# Holding a mixed surface: a nanobody against the PsbP C-terminal domain-containing protein

How does a binder hold a surface that is greasy in one patch, polar in the next and acidic at one edge? Hydrophobic side chains gain by being buried together, but a charge pays a price for leaving water unless it finds a partner. A good interface here has to satisfy both demands at once.

The target was the PsbP C-terminal domain-containing protein from *Treponema pedis*, and the binder was a nanobody, a single antibody domain that binds through three loops, CDR1 to CDR3. All the structures, contacts and verdicts below are computational estimates, not measurements.

Target sequence: MKKMFIAVLFCTLFFAAASAQNSCTDKSGNFTFIMPDGWTAVNVSGAQYKLAAGLTIENFTQNISAVREKYSGTLEEYVEEAKKNILNSEILKEEEFGNDYNAEAKKIVFETVYENLLLKQYLYIFKIDNVCFLFTCSCLADEPEEIEDVFDESMKTFHTLHKEM

Starting nanobody sequence: QVQLQESGGGLVQAGGSLRLSCAASGNTSGIVRTGWYRQAPGKERELVAGIYSDGSTDYADSVKGRFTISRDNAKNTVYLQMNSLKPEDTAVYYCAVVREIRNSFLPFSVYWGQGTQVTVSS

Structure prediction before any mutation:
Amino acid sequence: MKKMFIAVLFCTLFFAAASAQNSCTDKSGNFTFIMPDGWTAVNVSGAQYKLAAGLTIENFTQNISAVREKYSGTLEEYVEEAKKNILNSEILKEEEFGNDYNAEAKKIVFETVYENLLLKQYLYIFKIDNVCFLFTCSCLADEPEEIEDVFDESMKTFHTLHKEM
Amino acid sequence: QVQLQESGGGLVQAGGSLRLSCAASGNTSGIVRTGWYRQAPGKERELVAGIYSDGSTDYADSVKGRFTISRDNAKNTVYLQMNSLKPEDTAVYYCAVVREIRNSFLPFSVYWGQGTQVTVSS
């Protein structure tokens, strides 16, 4: 029913408005996702990155950064290249991730040290046609495990606005 | 780390003016954008105005022509001049700084001030 109202008419009452409530949309990057509750989209210079910011805890602001890259190889090949950049850190989890829009992704969890803060980073890599979308969700490592559910729920809403070329 | 201190808020009558200040201290290298955001009770935090390292600016439609963002690099301070204030401008105003980190998986860090209350009475 809910999707049918959206699909029936561009002025359907129910879900065009709901999907825009806390959306982070990058039209030039051809993507959108729903940010966690209370998070704010933050502009950065250039179109290469999109950034969403959450709570500040112990002088670190939770954030989701997104970048896109044209890539003709497979998702698995892209992931192996990305893992080479996870230097001096143990990968805590690596698993398949599927979302509400049937996008296949790989999810990688690892820890990073930034300015004497131990961070936990949740990397979600989607491949759509010949483009990879890399989302990095960052928080302090000692935050409750429930933060992963928050990031998962946000990434489940990721989708492209139109077909990639 | 960056520490931000907002000031300049207060109670003002409709049609009045206020000037907000955001002073940055700590590791201020790599700041690529400073912005003012606001949050009214029961609403999401929204962009008001931003200034980039190259001096370019952006504004929410609701404040264009009334608010001006500017920067004093010598003081590491960004200002928001708010003129022709309306009751709808009542909110907590937050300063935010974006630092470029040049890390593959943490390209930016965001820092928020604690906020300053602006109340516009009719």

Residues are numbered sequentially along each chain, not by an antibody scheme. In the starting model, CDR3 supplied most of the contacts. Its Phe108 packed on the target's Val44, Tyr49 and Leu51, and its Val110 on the target's Leu51, Ala53 and Thr61. Its Arg99 paired with the target's Glu115. Each mutant was compared with the reference, the best design so far, and replaced it only if the calculation favored the mutant.

## Glutamine in place of Ser104, isoleucine in place of Phe108

This double mutant was strongly disfavored by the calculation. In the reference, the binder's Ser104 made only marginal contact with the target's Asn85, while Phe108 packed on Val44, Tyr49 and Leu51 of the target. The mutant could not be placed reliably, so its own contacts are unknown. Isoleucine is hydrophobic but not aromatic, and losing the ring may have mattered; the glutamine could equally have contributed.

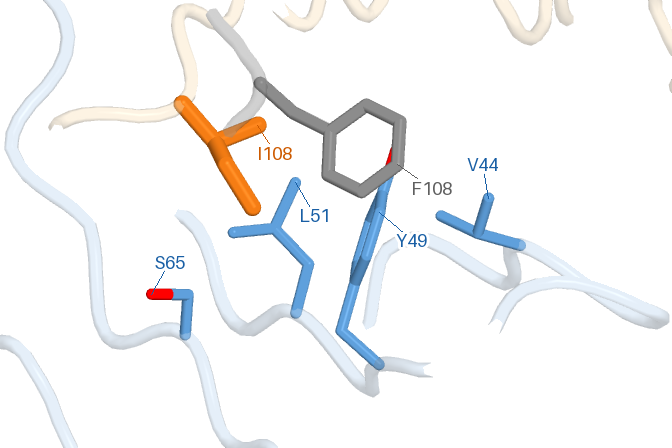
Isoleucine (orange) in place of the binder's Phe108 (gray), with the target's Val44, Tyr49, Leu51 and Ser65 in blue. The close-ups each come from a single predicted structure, whose polar contacts are dashed; the text goes by what most predictions agree on, which may be fewer bonds.

## Tryptophan in place of Tyr52, arginine in place of Phe108, histidine in place of Tyr111

The calculation strongly disfavored this triple mutant too. Tyr52, in CDR2, had packed on the target's Val44 and Ser45, and Tyr111, in CDR3, had hydrogen-bonded to the target's Tyr114. No trustworthy arrangement emerged for the mutant. A likely contributor was the arginine, which would bring a positive charge to the largely hydrophobic patch under Phe108, but three mutations came together and none can be singled out.

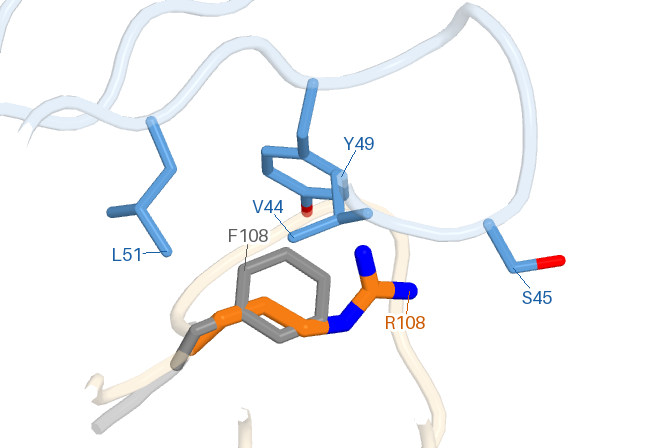
Arginine in place of the binder's Phe108, laid onto the earlier design's pose, near the target's Val44, Ser45, Tyr49 and Leu51.

## Asparagine in place of Tyr52, lysine in place of Leu106, isoleucine in place of Val110

Again the mutant was strongly disfavored by the calculation. In the reference, Leu106 packed on the target's Phe60 and Tyr114. Val110 packed on Leu51, Ala53 and Thr61 of the target, and its backbone hydrogen-bonded to Thr61. The model gave no dependable position for the mutant. Lysine would put a charge where a hydrophobic side chain had been, a plausible cost, though the other two mutations share the uncertainty.

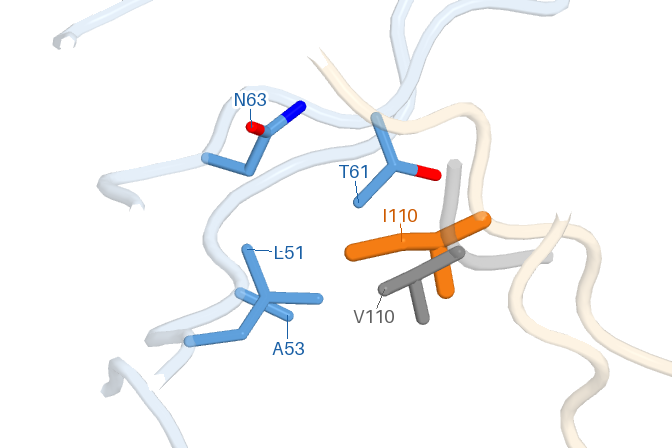
Isoleucine in place of the binder's Val110, with the target's Leu51, Ala53, Thr61 and Asn63.

## Alanine in place of Val110

This single mutation was strongly disfavored by the calculation. With nothing else changed, the result belongs to position 110 alone. Valine had covered the target's Leu51, Ala53 and Thr61, and the mutant could not be docked with any certainty. Alanine is smaller and offers less hydrophobic surface, which probably left this patch poorly covered.

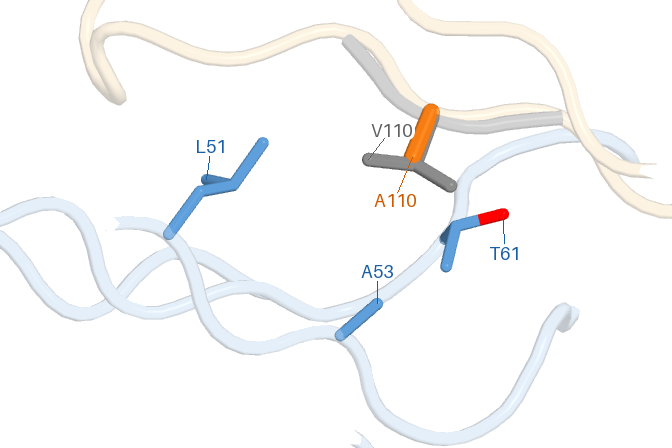
Alanine in place of the binder's Val110, laid onto the earlier design's pose, with the target's Leu51, Ala53 and Thr61.

## Isoleucine in place of Thr28, valine in place of Phe105

This pair was favored by the calculation and became the new reference. Phe105 had packed on the target's Asn85, Ile86, Phe110 and Leu123. The smaller Val105 kept Ile86 and Phe110, added Thr112, and retained its backbone hydrogen bond to the target's Gln121. Nearby, the binder's Val98 now packed on the target's Leu51, and Ser109 hydrogen-bonded to its Tyr114. Pro107 exchanged the target's Tyr49 and Ser65 for Thr136. Valine may simply have suited this space better by size. Residue 28, in CDR1, had no steady contact before or after, so its share of the gain is unclear.

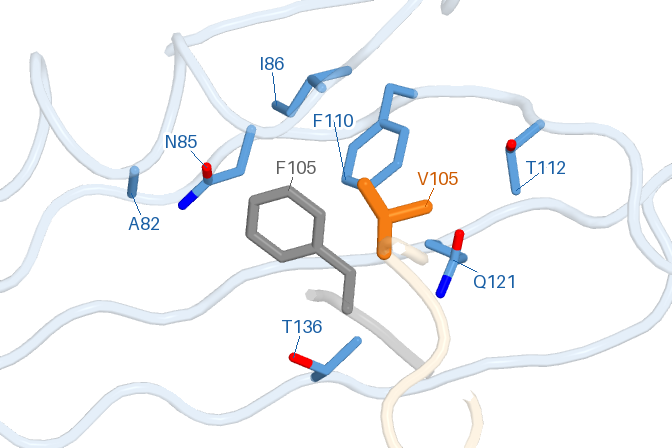
Valine in place of the binder's Phe105, with the target's Ala82, Asn85, Ile86, Phe110, Thr112, Gln121 and Thr136.

## Tyrosine in place of Glu100, proline in place of Ser104

The calculation strongly disfavored this double mutant. Both positions lie in CDR3, and neither had a steady contact with the target in the reference. The mutant's placement was too uncertain to read. The contacts therefore do not explain the result, and they do not show which mutation was responsible.

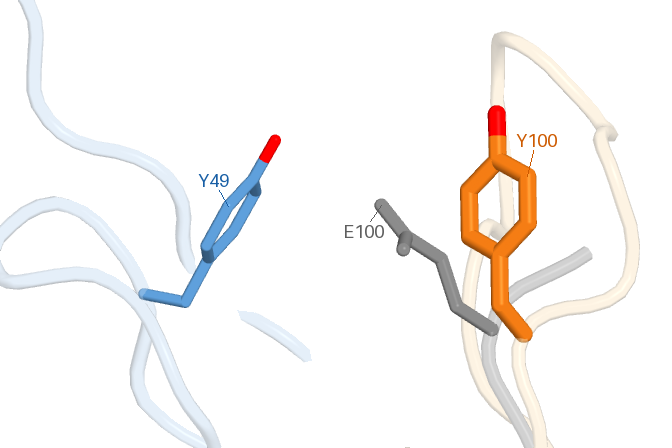
Tyrosine in place of the binder's Glu100, laid onto the earlier design's pose, with the target's Tyr49.

## Lysine in place of Arg99, leucine in place of Glu100, leucine in place of Phe108

This triple mutant was strongly disfavored by the calculation. Arg99 had formed a hydrogen bond to the target's Tyr114 and a salt bridge with its Glu115, and Phe108 still covered Val44, Tyr49 and Leu51. The mutant yielded no reliable pose. Lysine preserves the positive charge, so loss of charge at position 99 cannot be the reason. Leucine at 108 gives up the aromatic ring, one possible cause among three mutations.

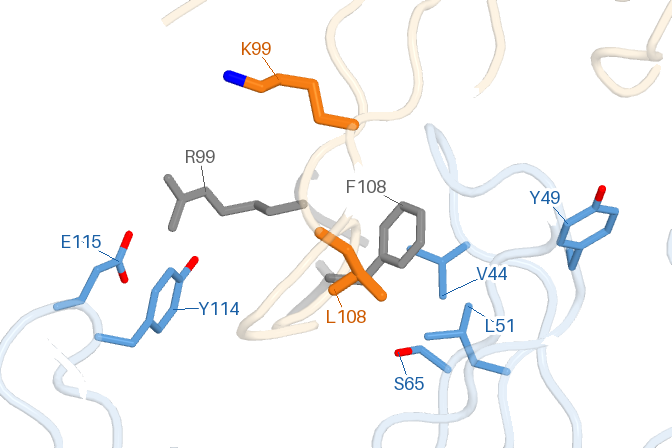
Leucine in place of the binder's Phe108 and lysine in place of its Arg99, with the target's Val44, Tyr49, Leu51, Ser65, Tyr114 and Glu115.

## Isoleucine in place of Val110

Tested alone, this mutation was disfavored by the calculation, though less severely than alanine had been at the same position. Ile110 kept every contact valine had made with the target's Leu51, Ala53 and Thr61, including the backbone hydrogen bond to Thr61, and also packed on Asn63. The binder's Ser104 even gained a hydrogen bond to the backbone of the target's Asn85. Nothing in this contact list accounts for the poorer result, a reminder that more contacts need not mean a better prediction.

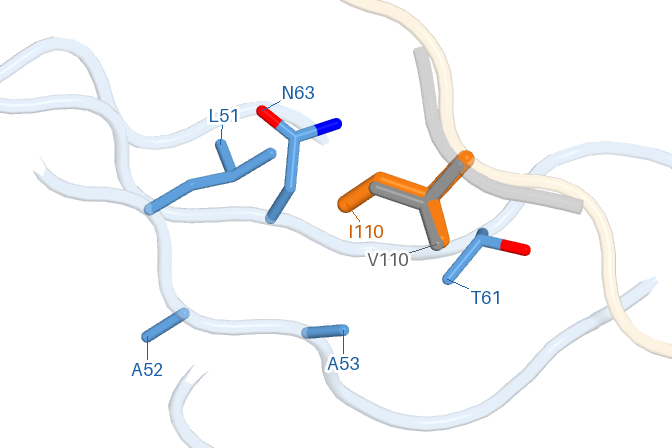
Isoleucine in place of the binder's Val110, with the target's Leu51, Ala52, Ala53, Thr61 and Asn63.

## Leucine in place of Tyr52, valine in place of Arg99

This double mutant was strongly disfavored by the calculation. Leu52 still packed on the target's Val44 and Ser45, as tyrosine had. Val99, by contrast, had no steady contact, so the hydrogen bond to the target's Tyr114 and the salt bridge with Glu115 were gone. Elsewhere, the binder's Arg33 gained a hydrogen bond to the backbone of the target's Asn43, Tyr37 packed on Val42, and Leu106 packed on Leu119. Uncharged valine cannot pair with an acid, which may have contributed, but the two mutations were not separated.

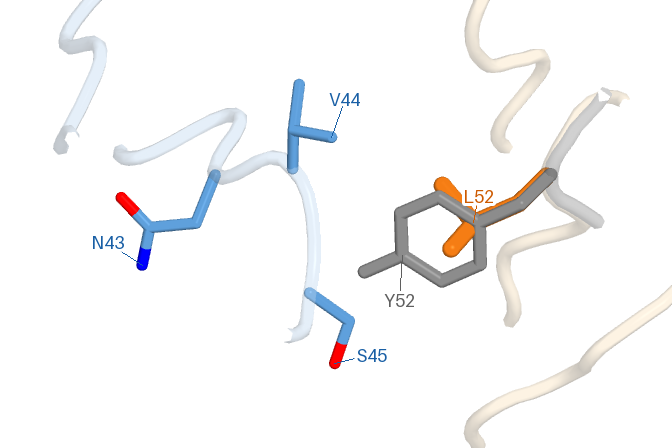
Leucine in place of the binder's Tyr52, with the target's Asn43, Val44 and Ser45.

## Proline in place of Ser104, leucine in place of Ser109, isoleucine in place of Val110

This triple mutant was favored by the calculation and became the reference. Pro104 packed on the target's Asn85. Leu109 gave up serine's hydrogen bond to the target's Tyr114 but packed on both Phe60 and Tyr114, while Ile110 held the same contacts as valine. The mutant also lost Asn27's hydrogen bond to the target's Glu115 and both of Arg99's polar contacts. Added hydrophobic contact may have outweighed those losses. Isoleucine at 110 had been disfavored alone, so its acceptance here depended on its companions.

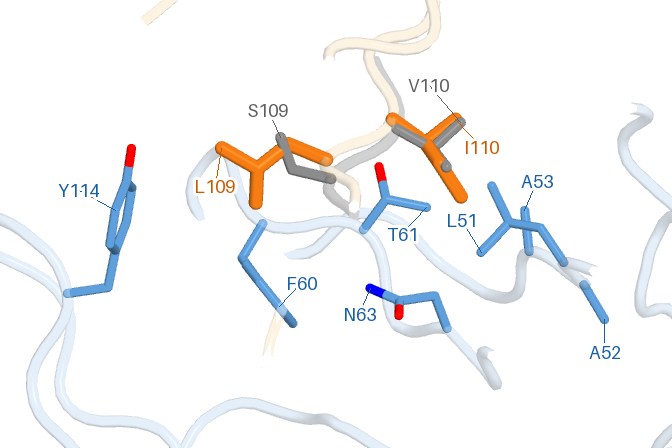
Isoleucine in place of the binder's Val110 and leucine in place of its Ser109, with the target's Leu51, Ala52, Ala53, Phe60, Thr61, Asn63 and Tyr114.

## Proline in place of Val105, phenylalanine in place of Leu106, leucine in place of Ile110

The calculation strongly disfavored this mutant. Three adjacent regions of CDR3 contact were altered: Val105 on the target's Phe110, Leu106 on its Phe60 and Tyr114, and Ile110 on its Leu51, Ala53 and Thr61. The mutant's position remained unresolved. Proline has no backbone N–H to offer, which might disturb the backbone hydrogen bonding at 105, but this mutant alone cannot assign the blame.

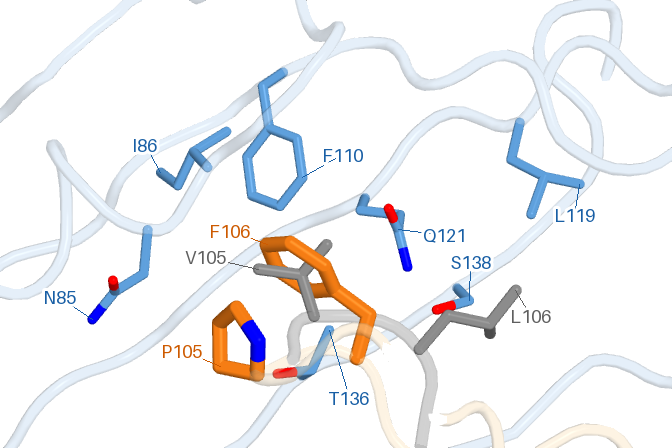
Phenylalanine in place of the binder's Leu106 and proline in place of its Val105, with the target's Asn85, Ile86, Phe110, Leu119, Gln121, Thr136 and Ser138.

## Glutamate in place of Asn27, threonine in place of Phe108

This double mutant was strongly disfavored by the calculation. Asn27, in CDR1, was only in slight contact with the target's Glu115, and Phe108 retained its hydrophobic patch. No credible placement was found for the mutant. Two features look unfavorable: a negative charge near the target's acidic Glu115, and a small, partly polar side chain in place of an aromatic one. Either or both could have been at work.

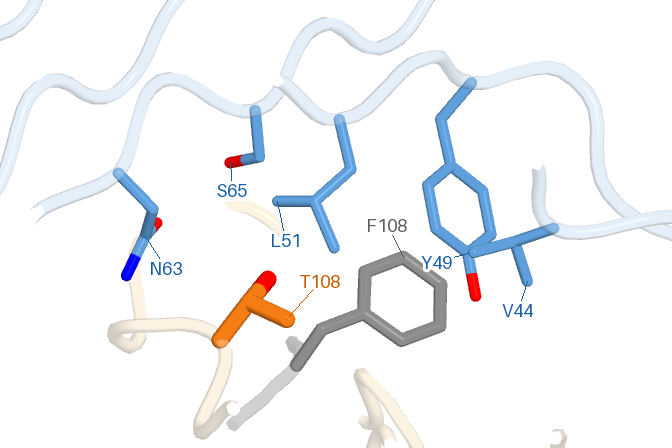
Threonine in place of the binder's Phe108, with the target's Val44, Tyr49, Leu51, Asn63 and Ser65.

## Leucine in place of Ile110

On its own, this mutation was strongly disfavored by the calculation. Leu110 kept the target's Ala53 and Thr61 and the backbone hydrogen bond to Thr61, but lost Leu51. The binder's Asp58 also lost its hydrogen bond to the target's Asn43, despite new contacts from Arg33 to the backbone of Asn43 and from Leu106 to Leu119. Leucine and isoleucine are equal in size and differ in where they branch, so shape was probably the issue. This one mutation was enough for a poor result, which casts light on the preceding triple mutant containing it.

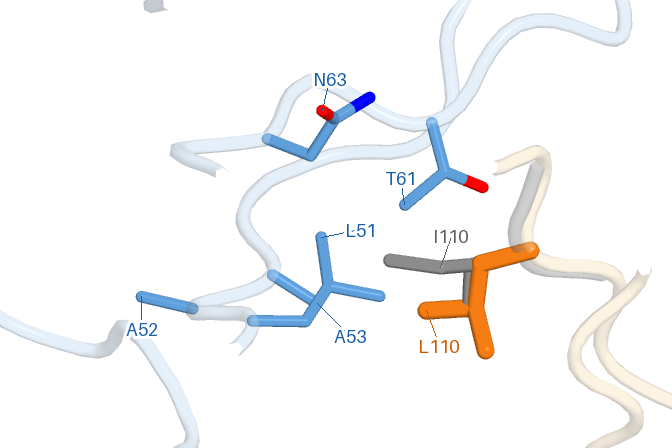
Leucine in place of the binder's Ile110, with the target's Leu51, Ala52, Ala53, Thr61 and Asn63.

## Phenylalanine in place of Leu106

This single mutation was favored by the calculation, and the mutant became the reference. Phe106 left the target's Phe60 and Tyr114 and packed on Gln121 and Thr136 instead. Arg99 regained its hydrogen bond to the target's Tyr114 and its salt bridge with Glu115, and Val98 packed on Val44. In exchange, Val105 lost its packing on Phe110 and its backbone hydrogen bond to Gln121. The larger aromatic side chain may have favored this rearrangement. Phenylalanine at 106 was evidently not harmful in itself, although it had appeared earlier in a strongly disfavored triple mutant.

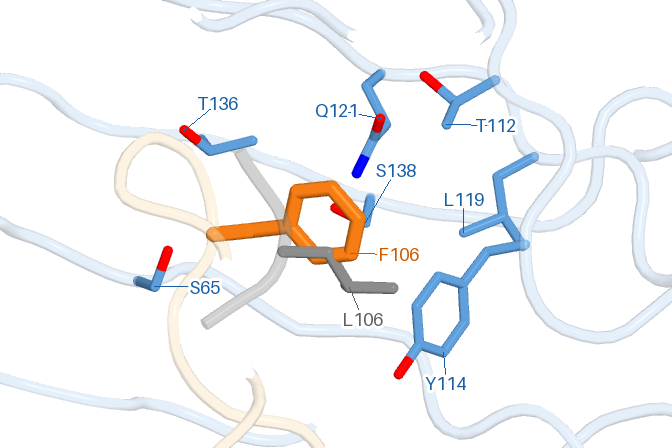
Phenylalanine in place of the binder's Leu106, with the target's Ser65, Thr112, Tyr114, Leu119, Gln121, Thr136 and Ser138.

## Leucine in place of Arg33, glycine in place of Arg99, serine in place of Asn103

This triple mutant was strongly disfavored by the calculation. Arg33, in CDR1, had packed on the target's Asn43; Leu33 only grazed Val42 and Asn43. Gly99 had no steady contact, which removed the hydrogen bond to Tyr114 and the salt bridge with Glu115. Val98 lost Val44 and Leu51, and Val105 lost Asn85. Removing two positive charges, one of them paired with an acid, probably hurt, but the separate shares are unknown.

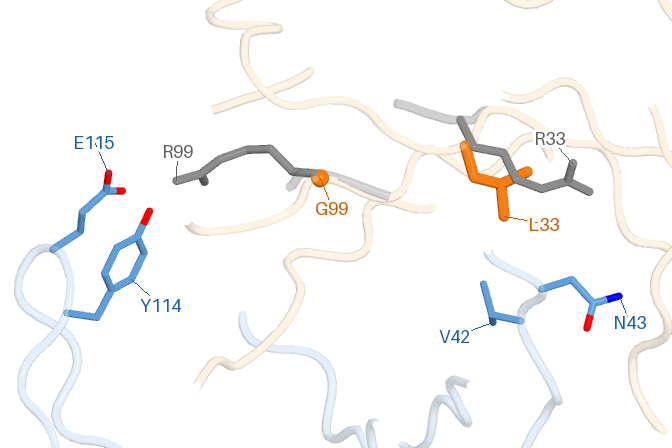
Leucine in place of the binder's Arg33 and glycine in place of its Arg99, with the target's Val42, Asn43, Tyr114 and Glu115.

## Serine in place of Val98, tyrosine in place of Phe108, serine in place of Ile110

The calculation strongly disfavored this mutant as well. All three reference residues touched the target's Leu51; Val98 and Phe108 also packed on Val44. The mutant could not be positioned with confidence. Two serines would replace hydrophobic side chains with small polar ones, a likely cost at such a patch. Tyrosine keeps the ring but adds a polar hydroxyl, and its separate effect cannot be judged.

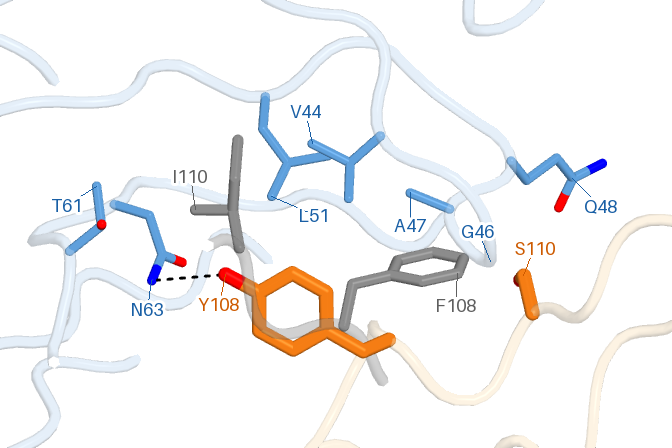
Tyrosine in place of the binder's Phe108 and serine in place of its Ile110, with the target's Val44, Gly46, Ala47, Gln48, Leu51, Thr61 and Asn63.

## Isoleucine in place of Asp58

This single mutation was strongly disfavored by the calculation. Asp58, in CDR2, had hydrogen-bonded to the target's Asn43, and Ile58 made no steady contact. The whole pose shifted: Arg33 lost its packing on Asn43, and Tyr52 its packing on Val44. Isoleucine's side chain cannot form hydrogen bonds, so the loss of that polar link is the likeliest reason.

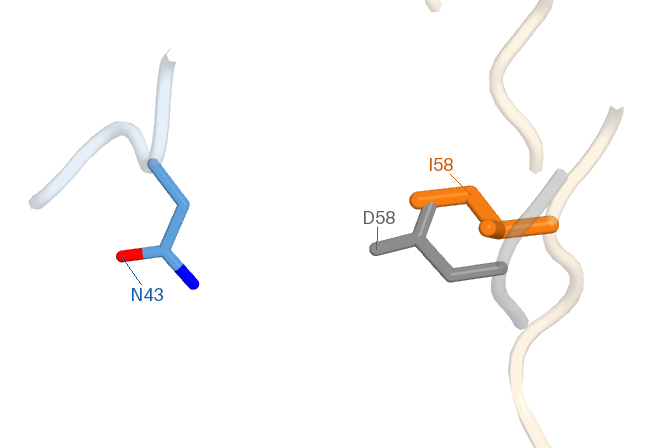
Isoleucine in place of the binder's Asp58, with the target's Asn43.

## The best design

The best design overall was the mutant that introduced Phe106. It was strongly favored over the starting nanobody and carried six mutations: Ile28, Pro104, Val105, Phe106, Leu109 and Ile110. In its confidently modelled interface, Val105 packed on the target's Asn85, Leu123 and Thr136, with a backbone hydrogen bond to Thr136.

Final nanobody sequence: QVQLQESGGGLVQAGGSLRLSCAASGNISGIVRTGWYRQAPGKERELVAGIYSDGSTDYADSVKGRFTISRDNAKNTVYLQMNSLKPEDTAVYYCAVVREIRNPVFPFLIYWGQGTQVTVSS

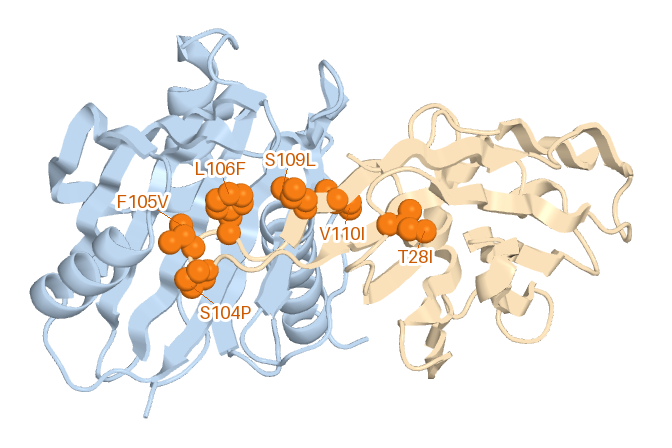
The whole final complex, with the target in pale blue, the binder in pale orange and the side chains that differ from the start as orange spheres.

## What this target wants from a binder

The predictions favor a hydrophobic CDR3 framed by a few well-placed polar contacts. Position 110 gave the clearest lesson. It faces the target's Leu51, Ala53 and Thr61, and the predictions favor a side chain branched next to the backbone: valine at first, then isoleucine once Pro104 and Leu109 were present. Alanine and leucine were each strongly disfavored alone.

At 106, phenylalanine was favored over leucine in a clean single test. Valine at 105 was favored over phenylalanine, but only alongside Ile28. Leu109 and Pro104 were favored together with Ile110, so their separate value is unproven; Pro104 had also appeared in a disfavored pair.

Phe108 is best kept, facing the target's Val44, Tyr49 and Leu51. Isoleucine, leucine, threonine, tyrosine and arginine all appeared there in strongly disfavored mutants, though never alone.

Among polar positions, Asp58 has the firmest support, through its hydrogen bond to the target's Asn43. Arg99 suits the acidic Glu115, and mutants replacing it fared badly, but always in company, and one favored mutant temporarily lost its contacts. Tyr52 and Arg33 also seem worth keeping, on similarly mixed evidence.

What to avoid, then, is trimming or reshaping residue 110, removing Asp58, and, more tentatively, putting charge into the greasy patch or a negative charge near Glu115. Whether any of these designs truly binds remains to be tested.